# Mutating a nanobody against a DJ-1/PfpI domain-containing protein

The target is a DJ-1/PfpI domain-containing protein from Ustilaginaceae.

Target sequence: MSEQNGKKLAVGIVLYDGVTQLDYIGPLTAFAPHFRTYLLHHTLDAVTTDIDAVMALPTATFDQVDQVDILMVPGAPNKHINRLLCDTRFLAQLRRLGSGAQYITSVCTGSLLLARAGLLDGFKATSHWSALEVLAAMGIETVKQRVVHDRNRITAGGVTAGIDFGLTLLEKLKGIDAAKLTQLMMEYDPAPPINAGSPEGAGEKLTAFARQSSKKDVDEGIRIVATPAPL

Starting nanobody, numbered sequentially along the chain: QVQLVESGGGLVQAGGSLRLSCAASGFTSFVNLMGWYRQAPGKQRELVAAINIIGRAVNADFVEGRFTISRGNAKNTVYLQMNSLSVEDTAVYYCATTAITPRPDKEWYWGQGTQVTVSS

Structure prediction before any mutation:
């Protein structure tokens, strides 16, 4: 075991098959110059993402890392989340790493995995806009905000909110000047070409269509959390 | 001590209807998620329907629109309206909840069950 203290803070970013690659690459881009980062999985084998052409290579296994200072859990399409809501081995690793971490964080539907692992009890949190009702079904006080800070739990909305989250956490841990320089070097000054990045901007018709297309997997998520484990 | 008591079971002919009730007591606050579950002879207990405190409900796929779960506002009570019953619906029906975030490793509270028997 290391007896030395004073290394860079360690960020453990959790990988799993089907992960939304932008959920973790956004914050990773903000983190990499400032923190030691681990991409964690059960094995070192390549992990599939939500983009067929993109695989992710873990840098360490869960078993190789005793403790991280920051746990970060990215999300995925609901079908992959639903698989992981039933995966007690995976959830035990989240619980272990979260229990030792200074900050427990998520992007997108990753907050559902935090909640399932017991890491959001009594905390306000957010998720991807389409999955907030699954988080609420878990008894979590949900907040419709791009990044939600509650003590040492920081949960971000969908996908690109991970960039906002990454810069916010960097500001908190390394100060405003480090965050400004990182934001400048990322050229993170968005000018979206269309205005449909939220249910409010997209309008009721498009939002209802999107909700209907995901309804089956969202309902399945609620059924999974409503189903007690076998004795 | 938390208790859940089911009622409303009985014998009914195929195509008929029943309304099950579950009353919860002993909680210090209202529970968020309550559900109906059933166990037929020789089978594992399975989810029928669940509802949270704000009324968001889900059904198991086999329900196919025949059953409706609802929640009483004035009581810590849930109902299951069962229509178009068939012999395959014969089972003991249980009400259950958990007082905290539903997790695989957390305790659930169960009622004693109420028998539903559907005759052909």
């Amino acid at each position: 075991m290391s007896e030395q203290n004073g290394k860079k803070l360690a960020v453990g970013i959790v990988l799993y098959d089907g992960v939304t690659q932008l959920d973790y690459i956004g914050p990773l881009t903000a983190f990499a110059p400032h923190f030691r980062t681990y991409l964690l999985h059960h094995t070192l084998d390549a992990v599939t993402t939500d983009i067929d052409a993109v695989m992710a290579l873990p840098t360490a296994t869960f078993d190789q890392v005793d403790q991280v200072d920051i746990l970060m859990v990215p999300g995925a399409p609901n079908k992959h989340i639903n698989r992981l809501l039933c995966d007690t081995r995976f959830l035990a690793q989240l619980r272990r790493l979260g229990s030792g971490a200074q900050y427990i964080t998520s992007v997108c539907t990753g907050s559902l995995l935090l909640a399932r692992a017991g890491l959001l009890d009594g905390f306000k949190a957010t998720s991807h806009w389409s999955a907030l009702e699954v988080l609420a079904a878990m008894g979590i006080e949900t907040v419709k905000q791009r990044v939600v800070h509650d003590r040492n739990r920081i949960t971000a909305g969908g996908v690109t909110a991970g960039i906002d989250f990454g810069l916010t956490l960097l500001e908190k841990l390394k100060g405003i000047d480090a965050a400004k320089l990182t934001q400048l070097m990322m050229e993170y000054d968005p000018a979206p070409p269309i205005n449909a990045g939220s249910p409010e901007g997209a309008g009721e018709k498009l939002t209802a269509f999107a909700r209907q297309s995901s309804k089956k997997d969202v309902d399945e998520g609620i059924r999974i959390v409503a189903t007690p484990a076998p004795l | 001590q938390v208790q859940l008591v089911e009622s409303g079971g009985g014998l009914v002919q195929a195509g008929g209807s029943l309304r099950l009730s579950c009353a919860a007591s002993g909680f210090t606050s209202f529970v968020n998620l309550m559900g109906w579950y059933r166990q037929a002879p020789g089978k594992q207990r399975e989810l029928v329907a669940a509802i949270n405190i704000i009324g968001r409900a889900v059904n198991a796929d086999f329900v196919e629109g025949r059953f409706t779960i609802s929640r009483g506002n004035a009581k810590n009570t849930v109902y299951l309206q069962m229509n178009s019953l068939s012999v395959e619906d014969t089972a003991v029906y249980y009400c259950a909840t958990t007082a905290i975030t539903p997790r695989p490793d957390k305790e659930w509270y169960w009622g004693q069950g109420t028998q539903v028997t559907v005759s052909s």

All structures and binding outcomes here are computed predictions, untested by experiment.

## CDR2 and the target's helices

Trial 1 makes Val58→Leu in CDR2 of the starting nanobody, our first template, and the variant is predicted to bind worse. Val58 rests against the target's Asp219, Ile222 and Arg223, whereas the leucine variant has no reliably modelled position on the target. Leucine is also hydrophobic, but it is longer and branches farther from the backbone, so the site probably selects for shape.

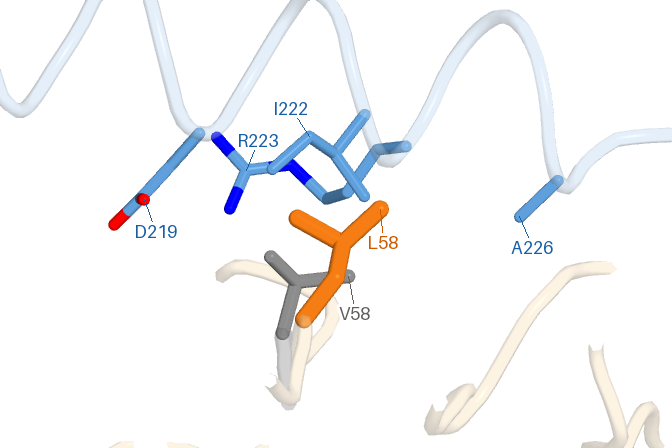
Val58→Leu overlaid on the template's pose near target Asp219, Ile222, Arg223 and Ala226, with the old side chain gray, the new one orange and target residues blue. Here and below, any dashes link polar atoms that lie close in one sampled model; the text counts only contacts that most of the models share.

Trial 2, Arg56→Asn in CDR2, also gives worse predicted binding. Arg56 forms salt bridges with the target's Glu133 and Asp219 and lies against Ile222. With asparagine, the arrangement of the complex becomes uncertain. A short, neutral amide presumably cannot replace a long, positive side chain that spans two carboxylates.

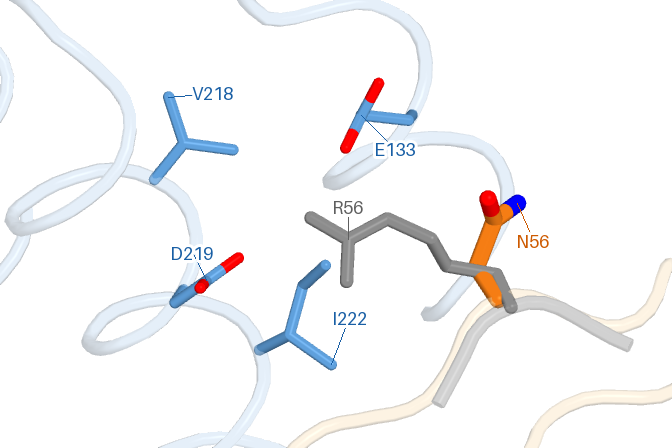
Arg56→Asn overlaid on the template's pose, with target Glu133, Val218, Asp219 and Ile222.

In trial 3, the CDR2 mutation Asn52→Asp yields a design predicted to bind worse. Asn52 only grazes the target's Ala137, yet the aspartate variant cannot be placed with confidence. So light a contact explains little, although a new negative charge may be unwelcome in a loop that faces acidic target residues.

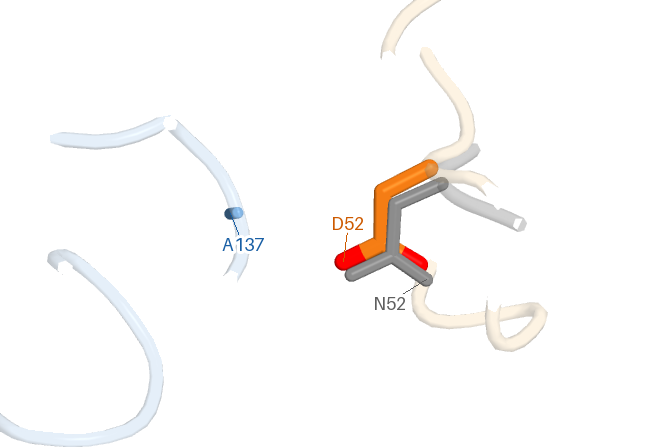
Asn52→Asp beside target Ala137.

## The CDR3 backbone and CDR1

Trial 4 introduces Pro104→Gly in CDR3, and this design is predicted to bind far better. Proline sits against the target's Thr88 and Arg116, while glycine lightly brushes Asp121 and Gly122, and the nanobody shifts on the target. In CDR1, Leu33 gains packing against target Ala137 and Ile222, and Asn32 trades hydrogen bonds to the backbone of Ala136 and Ala137 for packing on Ala136. Framework Tyr37 loses its contact with target Pro228.

Proline restricts a backbone and glycine frees it, so the benefit may come from letting the whole nanobody settle differently. This variant becomes the template.

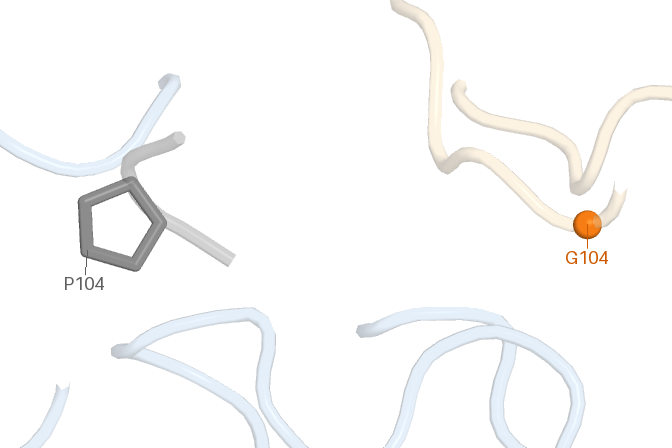
Pro104→Gly, with the previous binder overlaid on the new pose and no target residue close enough to draw.

Trial 5 tests Leu33→Gln in CDR1, and predicted binding is far worse. Leucine touches the target's Ala137, Ile222 and Ala226, but glutamine keeps only Ala137. The binder's Asn32 regains a hydrogen bond to the backbone of target Ala136, which evidently does not compensate. All three of leucine's partners are nonpolar, making a polar amide a likely mismatch.

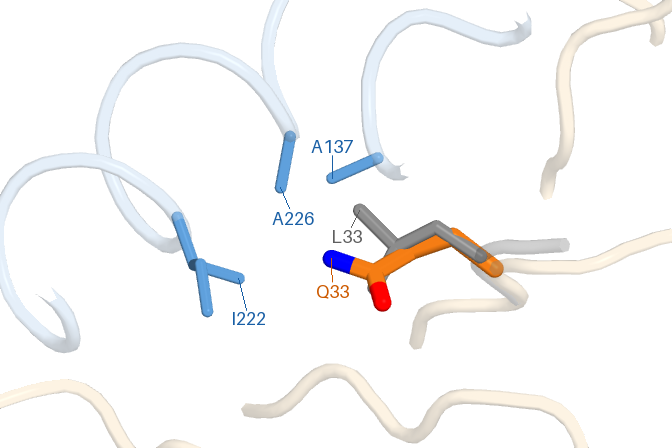
Leu33→Gln with target Ala137, Ile222 and Ala226.

## Side chains across CDR2 and CDR1

With Val58→Ala in trial 6, the nanobody is predicted to bind far worse. Valine lies against the target's Asp219, Ile222 and Arg223, and trimming it to a methyl group leaves no dependable model of the complex. Taken with the leucine result, this suggests a close fit that alanine underfills and leucine crowds.

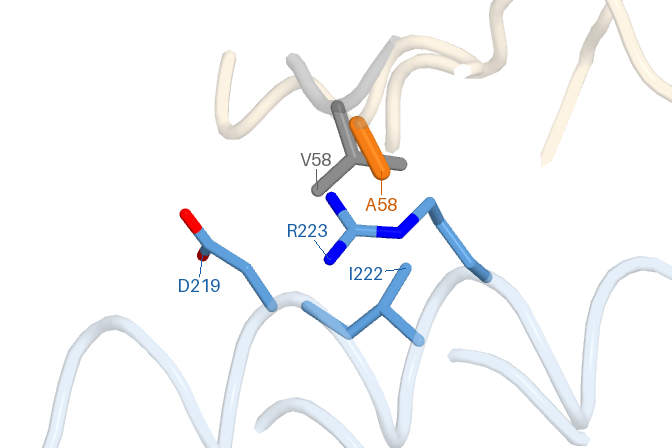
Val58→Ala overlaid on the template's pose, with target Asp219, Ile222 and Arg223.

Trial 7 combines Phe30→Asn in CDR1 with Asn59→Tyr in CDR2, and the result is predicted to bind better. Position 30 has no consistent target contact before or after. Asn59 makes a backbone hydrogen bond to target Arg223, which Tyr59 merely skims. Elsewhere, the binder's Asn52 gains a hydrogen bond to target Glu133, while its Arg56 picks up packing on Val218 and is no longer close to the positive Lys215.

These indirect adjustments may account for the gain, but neither mutation can be credited alone. Both enter the template.

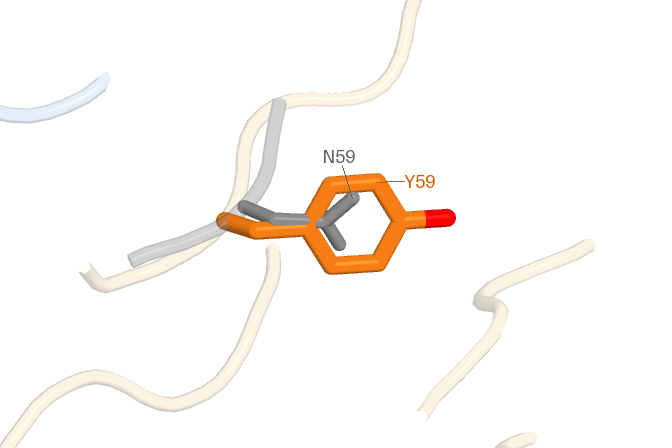
Asn59→Tyr, with no target residue near enough to draw.

Trial 8 makes Asn52→Lys, and the prediction is for far worse binding. The hydrogen bond to target Glu133 becomes a salt bridge, and framework Trp110 gains contact with target Pro228. However, the binder's Leu33 loses Ile222, and its Arg56 leaves Val218 and again approaches Lys215. The salt bridge seems to come at the expense of surrounding packing. Since aspartate also fares poorly, position 52 appears to prefer a compact, neutral residue.

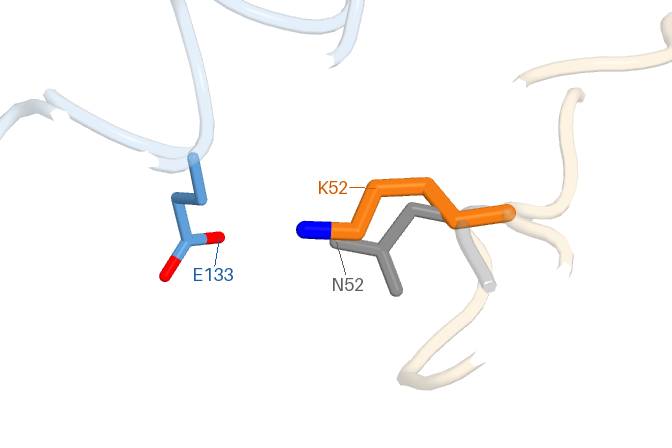
Asn52→Lys beside target Glu133.

Trial 9 pairs Ala50→Ile with Arg56→Lys, both in CDR2, and the variant is predicted to bind far worse. In the template, Ala50 just reaches target Ala226, and Arg56 bridges Glu133 and Asp219 while touching Val218. The double mutant has no well-defined binding mode. Isoleucine may be too bulky, or lysine may lack the broad guanidinium group needed to engage both acids; the trial cannot separate these possibilities.

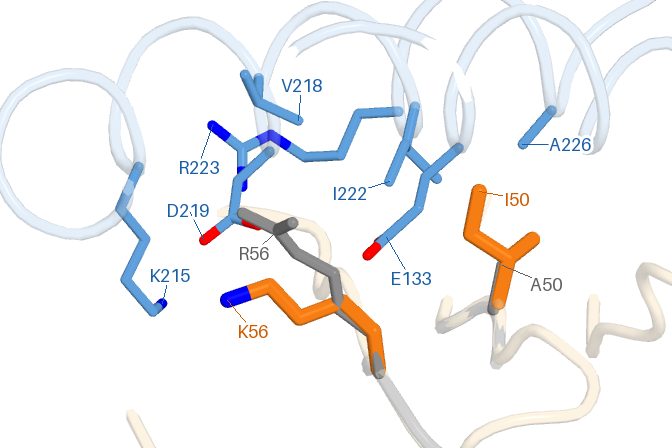
Ala50→Ile and Arg56→Lys overlaid on the template's pose, with target residues including Glu133, Val218, Asp219 and Ala226.

Ala50→Arg, the sole mutation in trial 10, makes predicted binding far worse. Alanine's faint contact with target Ala226 gives way to a complex that cannot be modelled reliably. Both replacements tried here are larger than alanine, which is consistent with limited room. A residue that contributes little contact may still matter by being small.

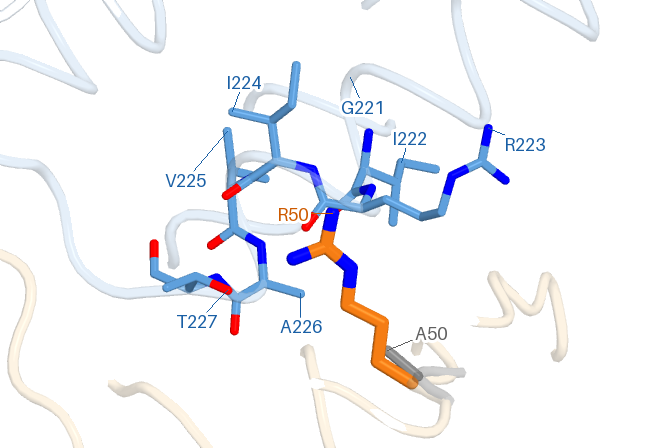
Ala50→Arg overlaid on the template's pose, with the target stretch from Gly221 to Thr227.

Trial 11 changes two CDR1 neighbours, Asn32→Tyr and Leu33→Val, and the design is predicted to bind far worse. In the template, Asn32 leans on target Ala136, and Leu33 spans Ala137, Ile222 and Ala226. No convincing placement emerges for the variant. The tyrosine ring could crowd the surface, and valine could be too short for the nonpolar patch, but either mutation or both may be responsible.

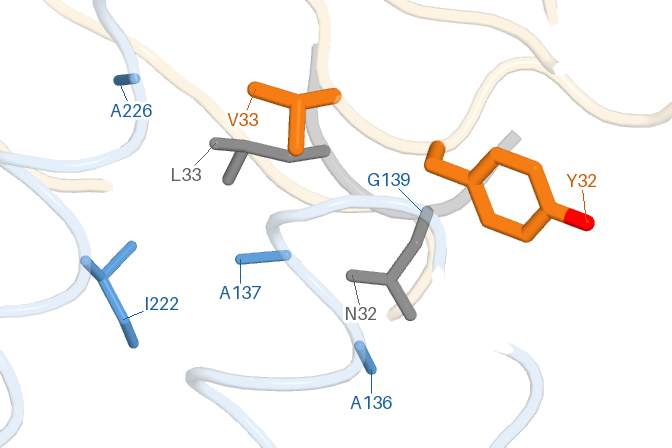
Asn32→Tyr and Leu33→Val with target Ala136, Ala137, Gly139, Ile222 and Ala226.

## Around the target's Asp121 and Asp219

Trial 12 makes Lys106→Arg in CDR3, and the nanobody is predicted to bind better. Lysine already lies against target Asp121 and donates a hydrogen bond to the backbone of Met138. Arginine keeps both interactions and adds a salt bridge to Asp121, probably because its guanidinium group can serve two partners at once.

Meanwhile, the binder's Asn52 loses its hydrogen bond to target Glu133, and its Arg56 exchanges packing on Val218 for Glu133 and comes close to Lys215. Arg106 joins the template.

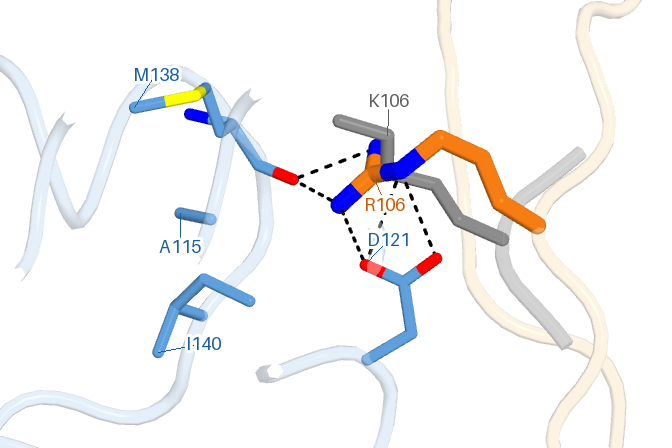
Lys106→Arg with target Ala115, Asp121, Met138 and Ile140.

In trial 13, Arg56→Asp and Arg106→Thr together give far worse predicted binding. The two arginines provide salt bridges to the target's Glu133, Asp219 and Asp121, and without them the nanobody's position is unresolved. Aspartate would face like charges, while threonine is short and uncharged. Both changes are plausibly harmful, though their separate effects are unknown.

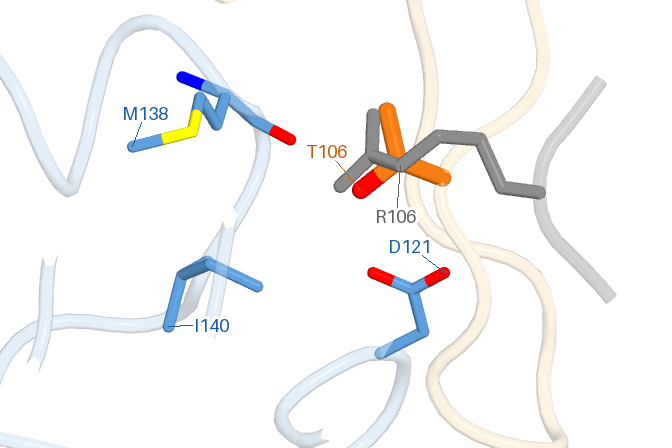
Arg106→Thr overlaid on the template's pose, with target Asp121, Met138 and Ile140.

Trial 14 tests Val58→Arg, and this variant is predicted to bind far worse. Valine's seat on the target's Asp219, Ile222 and Arg223 is replaced by no trustworthy arrangement. Arginine could in principle pair with Asp219, but it also brings bulk and a positive charge next to Arg223. Given the leucine and alanine results, a preference for valine's size and shape is the simplest inference.

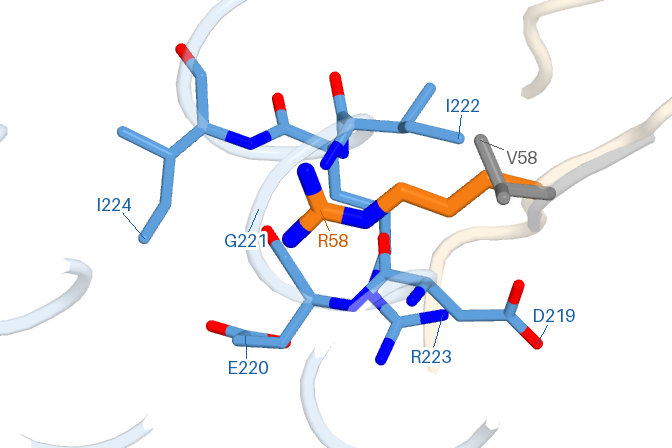
Val58→Arg overlaid on the template's pose, with the target stretch from Asp219 to Ile224.

## The whole interface

The best design is the template from trial 12, carrying Phe30→Asn, Asn59→Tyr, Pro104→Gly and Lys106→Arg. It is predicted to bind far better than the starting nanobody, and its interface is modelled with confidence.

Final sequence: QVQLVESGGGLVQAGGSLRLSCAASGFTSNVNLMGWYRQAPGKQRELVAAINIIGRAVYADFVEGRFTISRGNAKNTVYLQMNSLSVEDTAVYYCATTAITPRGDREWYWGQGTQVTVSS

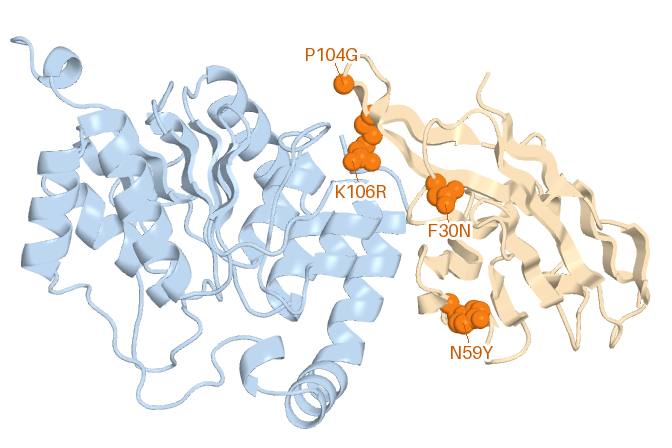
The final complex, with the target pale blue, the binder pale orange and the side chains that differ from the start as orange spheres.

The predictions favor a binder that lays well-fitted hydrophobic side chains along the target from Asp219 to Pro228. Val58 covers Asp219, Ile222 and Arg223, and Leu33 links Ile222 and Ala226 with Ala137. Framework Leu47 meets Arg223 and Ala226, framework Tyr37 hydrogen-bonds to the Ala226 backbone, and Trp108 of CDR3 covers Ala226 through Pro228. Beyond this strip, the binder's Asn32 rests on target Ala136, and its Ile100 on Asp121 and Gly122.

They also favor long, positive side chains opposite the target's acids: Arg56 for Glu133 and Asp219, and Arg106 for Asp121 and the Met138 backbone. Glycine is strongly preferred to proline at binder position 104, while position 50 appears best kept small and position 52 neutral. The changes to avoid, by these predictions, are resizing Val58, making position 33 polar, adding bulk at 50, placing either charge at 52 and giving up the arginine salt bridges.